Substitutions in a minibinder against Pseudomonas secretion protein G from Morganella

The starting design is a 72-residue minibinder with four helices, modelled against Pseudomonas secretion protein G from Morganella, possibly just one domain of it. All structures and outcomes here are computed predictions, and none comes from an experiment.

Target sequence: MTDYSDERLLAEISLAGILAGKYQEAESIATWLLTQDKKYHESGKLIMVTSWHACKRYTDIINLLSEECSASLLPFKALSEYHIGLNHTLKNTIKTLKSDGNNELMAFAKQFEEDLFL

Starting binder sequence: MSREERLVARALSAAFGPAFRRALREKDKVRRNGGKVREFLRRAEEEPGDESPEERKARLSEDIDELLRAAR

Modelled complex:
């Protein structure tokens, strides 16, 4: 069966839903992804964190990401640390984005410093 | 667009890649199909008394497949 990847399509639907304000629906999809094979777990986390950020649930994001945080989730960790006021941890998260991130993550870190620190 | 909105868009682009741009184009379709998404949520929250964990997973997987077909 040569289908569009289920993970990719669900990520698109969930993100479009979050952008349209359908947070609980996106979180149900994310929860379902988190019950599947481990290869879907990062997408589930990403959708959940994106919805939580849109709902200003910054502490929930920090609790999820405090022990381990993939590069793709570091921007949301930084935004949450900023909103909660965890300034020391935020500085470390930004440093990690600049040193270990791809070009787009490095650009995020630089824009973050320009817009929110300064 | 606010400073934070720009940062969030950059974060989404970095994490979702091309899926972010596609999601922006499709958000009105999802908004218009909110009834289907809301029904999925309602069904995902159901706990029928005779449903096993395996049956629940199969039911939710079928509901996901229906959403996937509607999105195409």
């Amino acid at each position: 069966m040569t289908d569009y990847s289920d993970e990719r399509l669900l990520a698109e639907i969930s993100l479009a839903g979050i952008l349209a304000g359908k947070y609980q629906e996106a979180e149900s999809i994310a929860t379902w992804l988190l019950t599947q094979d481990k290869k879907y777990h990062e997408s589930g986390k990403l959708i959940m964190v994106t919805s939580w950020h849109a709902c200003k649930r910054y502490t929930d994001i920090i609790n999820l990401l405090s022990e381990e945080c993939s590069a793709s989730l570091l921007p949301f960790k930084a935004l949450s640390e900023y909103h909660i006021g965890l300034n020391h941890t935020l500085k470390n998260t930004i440093k990690t984005l600049k040193s270990d991130g791809n070009n787009e993550l490095m650009a995020f870190a630089k824009q973050f410093e320009e817009d929110l620190f300064l | 667009m606010s400073r934070e909105e720009r940062l969030v868009a950059r974060a989404l682009s970095a994490a979702f890649g091309p899926a972010f741009r596609r999601a922006l184009r499709e958000k009105d379709k999802v908004r218009r199909n909110g009834g289907k998404v809301r029904e999925f949520l309602r069904r995902a929250e159901e706990e029928p008394g005779d449903e096993s964990p395996e049956e629940r997973k199969a039911r939710l997987s079928e509901d996901i497949d229906e959403l996937l077909r509607a999105a195409r």

The binder's first helix lays L7, A11 and L12 against a hydrophobic surface that includes target F76, F108 and F112. Its second helix runs along target E12, L15, A16 and L19. The third meets target E25 and I29, and the fourth reaches target L9, L10, I13 and W32. Each mutant carries substitutions in the binder and is compared with the incumbent, the best design up to that point.

1. Is K36W favorable or unfavorable for binding? Prediction: favorable. Binder K36, in the third helix, has no lasting contact with the target, whereas tryptophan rests against target I13 and I29. Covering these hydrophobic side chains probably explains the gain, even though binder E4 loses touch with target L79. The mutant becomes the incumbent.

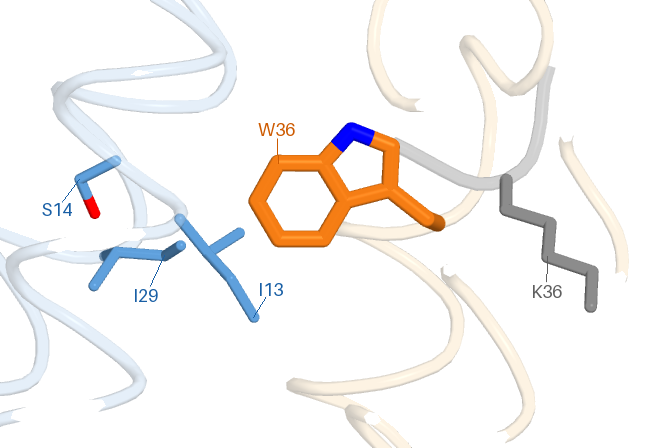
K36W is shown with target I13, S14 and I29, with the old side chain in gray, the new one in orange and target residues in blue. These views use one predicted model apiece and draw its polar contacts as dashes; the discussion ignores those that don't recur across predictions.

2. Does the E4F and R56M mutant bind more tightly or more loosely than the incumbent? Prediction: more loosely. In the first helix, binder E4 hydrogen-bonds to target H83. Phenylalanine lies against target H53, L79 and H83 but cannot make that bond. Position 56, in the fourth helix, only grazes target W32 with either side chain. The lost bond may outweigh the added packing, but the substitutions are not tested apart. Neither is kept.

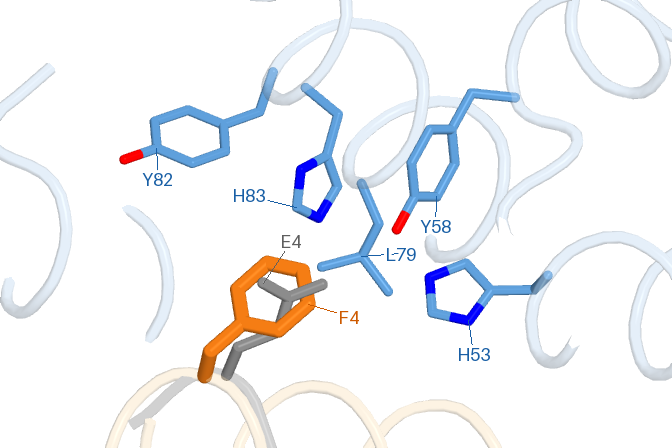
E4F is shown with target H53, Y58, L79, Y82 and H83.

3. What is the binding verdict on L68M? Prediction: indifferent, with no real change. In the incumbent, binder L68 in the fourth helix just brushes target I13. The flexible methionine reaches target L9, L10 and I13, a chemically suitable patch, yet the extra contact brings no predicted advantage. Leucine stays.

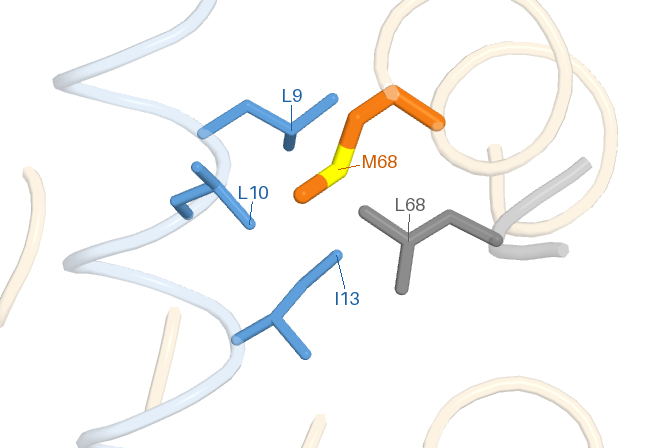
L68M is shown with target L9, L10 and I13, the old binder laid onto the new pose.

4. Does L60H improve or worsen binding? Prediction: neither; it looks neutral. Binder L60, also in the fourth helix, has only a glancing contact with target D6, while histidine settles against target W32. Rings can pair well, but this pairing seems to add little, and the incumbent stands.

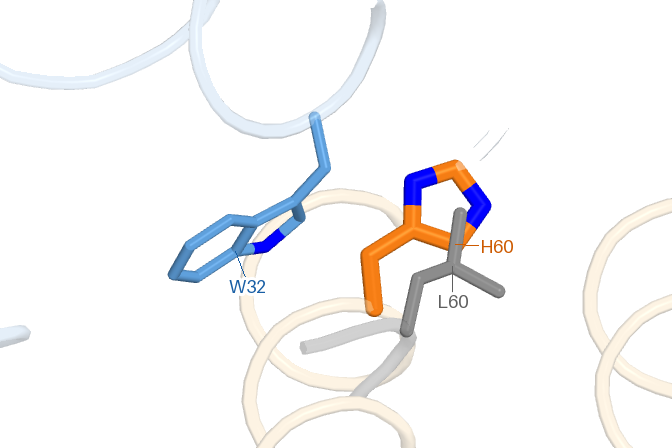
L60H is shown with target W32, the old binder laid onto the new pose.

5. Are F20R and V37K together favorable or unfavorable? Prediction: unfavorable. Binder F20, in the second helix, covers target L15, while arginine lies against target E12 instead. Binder V37, in the third helix, touches target E25 and I29, while lysine finds no stable partner. The pose shifts, and binder A19 and R22 lose their packing against target E12. Trading hydrophobic contacts for charged side chains is a plausible cause, though the blame cannot be divided. Both substitutions are dropped.

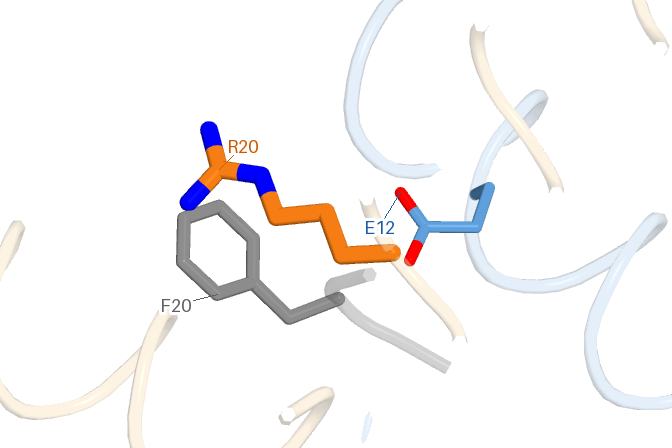
F20R is shown with target E12, the old binder laid onto the new pose.

6. Is the F40K mutant a tighter or a looser binder? Prediction: neither; its affinity is about that of the incumbent. Binder F40, in the third helix, leans on target L10, and lysine gives up that contact. Binder W36 also parts from target I13, while binder R38 and L41 gain contact with target E25. These changes may offset each other. Phenylalanine is retained.

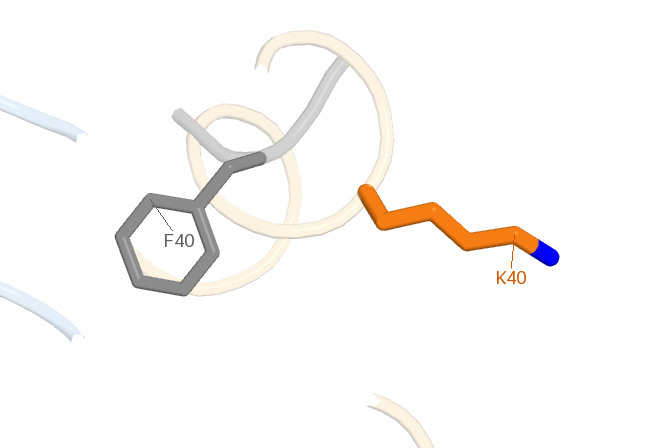
F40K is shown with the old binder laid onto the new pose and no target residue close enough to draw.

7. What is the verdict on W36L with E47D? Prediction: favorable, with much stronger binding. Binder W36 touches target I13 and I29, and the smaller leucine keeps only I13. Position 47, in a loop, makes no sustained target contact with either acid. Meanwhile, the backbone of binder G35, V37 and R38 gains hydrogen bonds to target E25. Leucine may let the start of the third helix, with its free backbone NH groups, settle against that carboxylate, but a contribution from D47 cannot be excluded. Both substitutions enter the new incumbent.

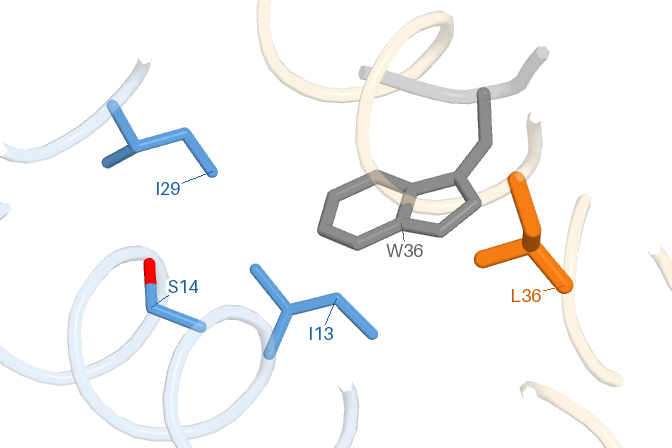
W36L is shown with target I13, S14 and I29.

8. Does K27A improve or worsen binding? Prediction: it worsens it greatly. In the second helix, both lysine and alanine touch target L19, though alanine offers much less surface. Binder G35 and V37 lose their backbone bonds to target E25, while binder R31 and K57 gain hydrogen bonds elsewhere. The long lysine may help hold the arrangement that presents the third helix to the target. K27 stays.

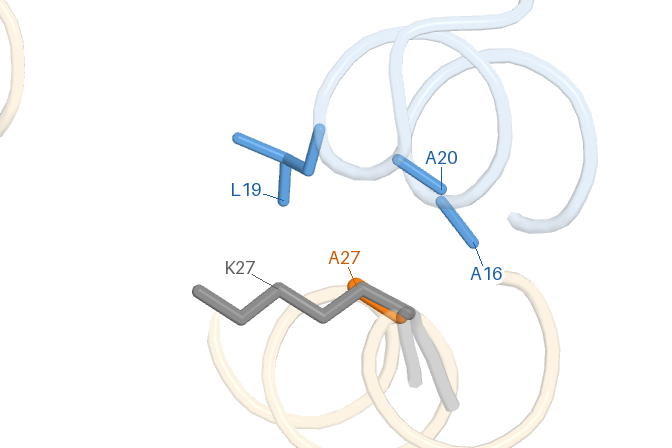
K27A is shown with target A16, L19 and A20.

9. Is A23M with G35H favorable or unfavorable? Prediction: strongly unfavorable. Binder A23, in the second helix, sits against target L15 and A16, and methionine extends to target E12 as well. In the following loop, binder G35 makes a backbone bond to target E25, which histidine loses. Binder R22 stops packing against target E12, and binder V30 leaves target A20. Crowding at 23 or the loss of glycine's backbone freedom could be responsible. Neither substitution is carried forward.

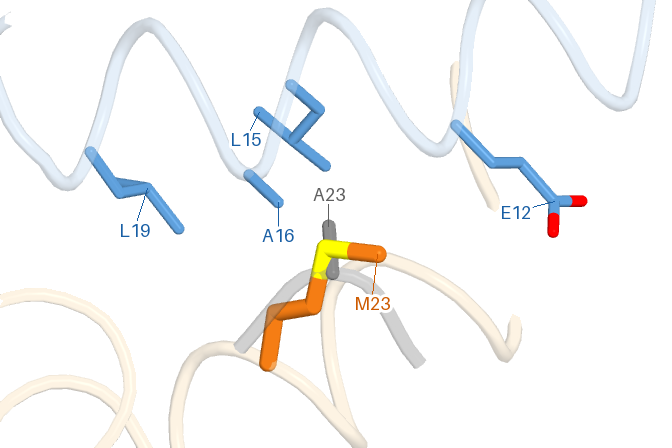
A23M is shown with target E12, L15, A16 and L19.

10. Does L7F make a tighter or a looser binder? Prediction: much looser. Binder L7, in the first helix, nestles among target F108, Q111, F112 and L116. Phenylalanine exchanges the L116 contact for one with target D115, and binder A11 loses target F108. The larger, rigid ring probably fits this hollow poorly and displaces its neighbor. Leucine remains.

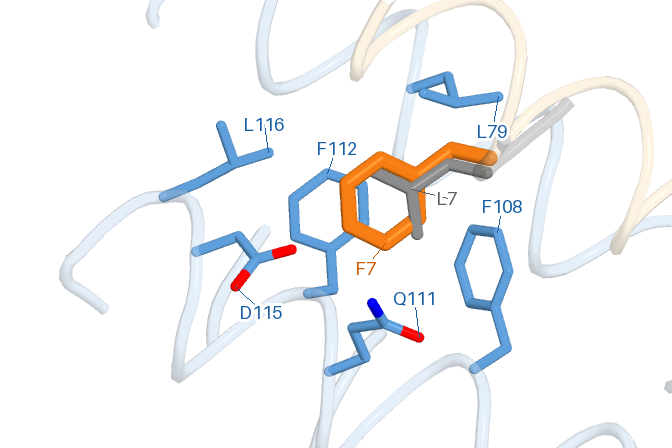
L7F is shown with target L79, F108, Q111, F112, D115 and L116.

11. What is the binding verdict on L36K? Prediction: unfavorable, with much weaker binding. Restoring the original lysine removes the contact between binder position 36 and target I13. The backbone bonds from binder G35 and V37 to target E25 go too, and binder R38 approaches the like-charged target K22. Since D47 is still present, this mutant isolates position 36, where a hydrophobic side chain appears to anchor the third helix. L36 is kept.

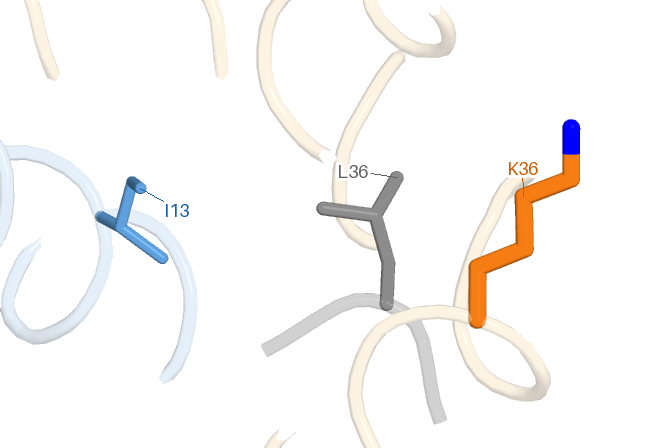
L36K is shown with target I13.

12. Do A11G and A23L together improve or worsen binding? Prediction: they worsen it considerably. The methyl group of binder A11, in the first helix, fits against target P75, F76 and F108. Glycine hardly reaches them and also tends to destabilize helices. Leucine at binder position 23 gains target E12 but loses L15, and binder L24 and V30 part from target L19 and A20, respectively. Extra bulk at 23 may push the second helix away, as it may with methionine, but neither is tested alone. Both alanines stay.

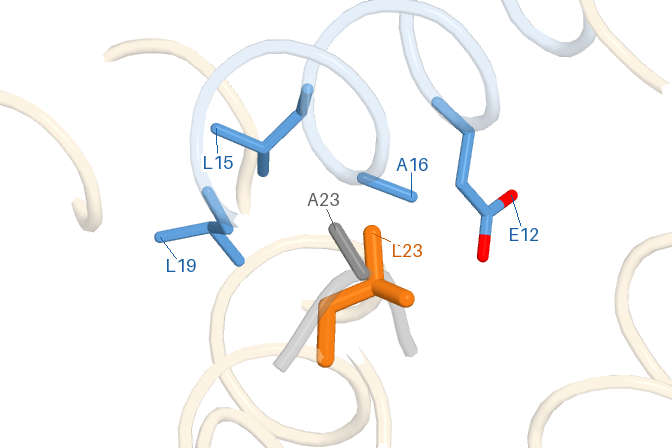
A23L is shown with target E12, L15, A16 and L19.

13. Is A71S favorable or unfavorable for binding? Prediction: favorable. Near the end of the binder's fourth helix, neither the incumbent's alanine nor serine holds a contact with the target. Elsewhere, binder E26 moves against the like-charged target E12, and binder G35 loses its bond to target E25. These contacts do not explain the gain. The mutant becomes the incumbent.

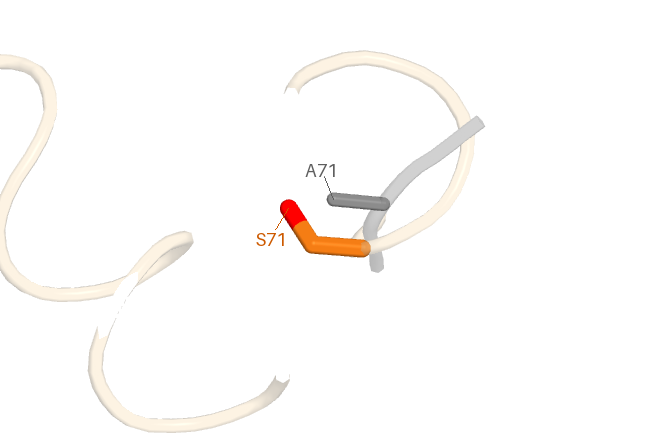
A71S is shown with no target residue close enough to draw.

14. Is the R31S mutant a tighter or a looser binder than the incumbent? Prediction: far looser. Binder R31, late in the second helix, lies against target A20, whereas serine only skims target A20 and K22. Arginine's long hydrocarbon stem may provide cover that serine cannot, and serine is also a poorer helix former. R31 is retained.

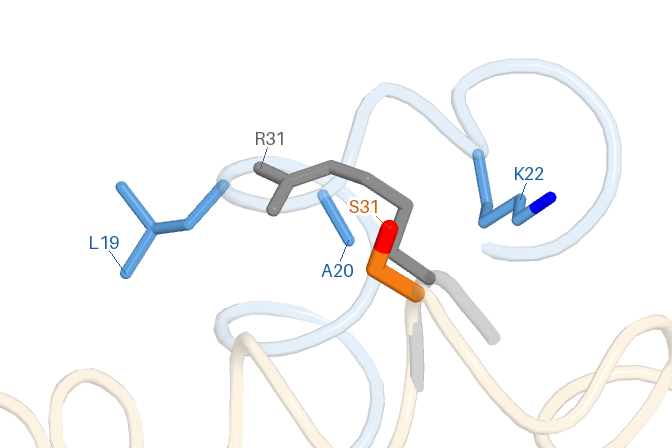
R31S is shown with target L19, A20 and K22.

15. What is the verdict on V30I with S61D? Prediction: unfavorable, with much weaker binding. Valine and isoleucine at binder position 30, in the second helix, both contact target A16 and A20. Serine and aspartate at 61, in the fourth helix, both just graze target L9. Elsewhere, binder L36 loses target I13, binder E26 leaves target E12, and binder R22 nears the like-charged target R8. Added bulk at 30 or added charge at 61 might unseat L36, but the cause is unresolved. The incumbent stands.

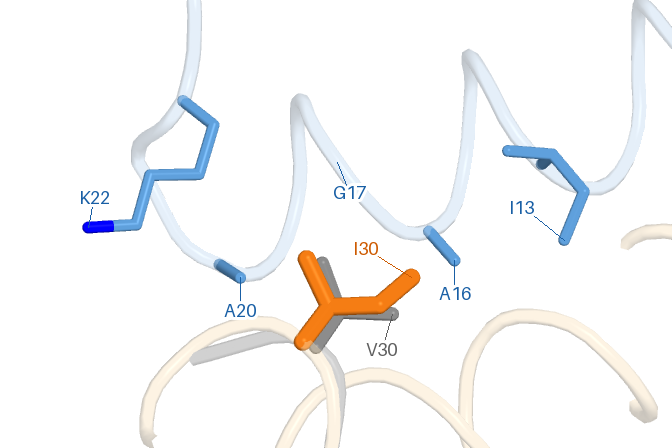
V30I is shown with target I13, A16, G17, A20 and K22.

16. Does L7F improve or worsen binding now that the incumbent carries S71? Prediction: it again worsens it greatly. The ring reaches target L79 this time, but still swaps leucine's contact with target L116 for D115, and binder A11 again loses target F108. The recurring losses suggest that shape matters more here than added hydrophobic surface. L7 stays.

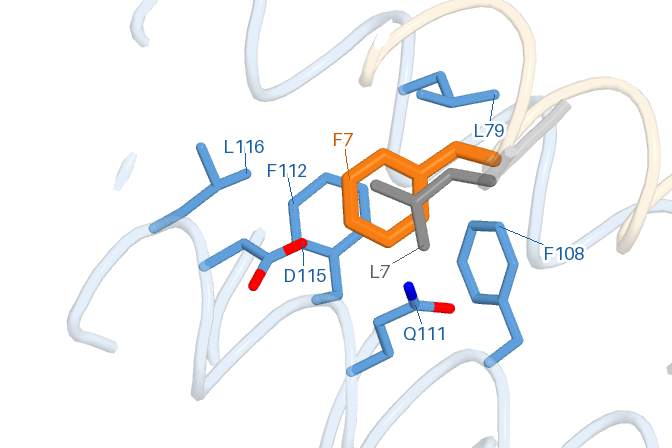
L7F is shown with target L79, F108, Q111, F112, D115 and L116.

The best design overall is mutant 13, which differs from the start by K36L, E47D and A71S. It is predicted to bind far better than the starting design, and its interface is modelled with confidence.

Final binder sequence: MSREERLVARALSAAFGPAFRRALREKDKVRRNGGLVREFLRRAEEDPGDESPEERKARLSEDIDELLRASR

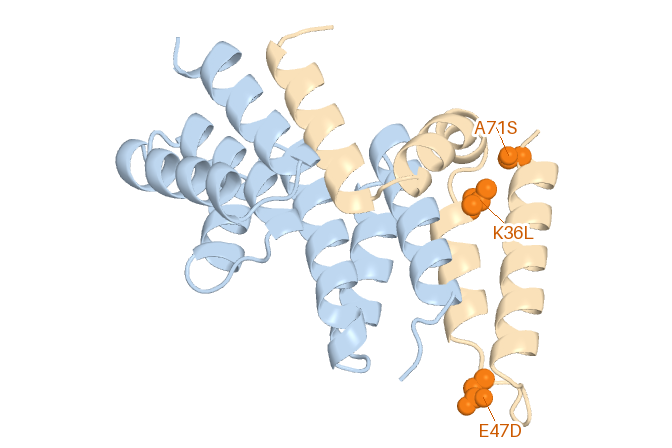
The final complex is shown with the target in pale blue, the binder in pale orange and the side chains that differ from the start as orange spheres.

For this target, the predictions favor well-fitted hydrophobic side chains, with leucine at binder position 7 beside target F108, F112 and L116, and leucine at 36 against target I13. They favor placing the backbone of binder V37 and R38 where it can hydrogen-bond to target E25, and keeping the long K27 and R31 over target L19 and A20. Binder S71 is also preferred, for no evident structural reason.

Paired substitutions give more tentative support for keeping binder E4 at target H83, small residues at binder A11, A23 and G35, and hydrophobic ones at F20, V30 and V37. Binder positions 40, 60 and 68 look tolerant of the substitutions tried. The predictions argue against phenylalanine at 7, lysine at 36 and short side chains at 27 or 31, and against assuming that more contact alone makes a better binder.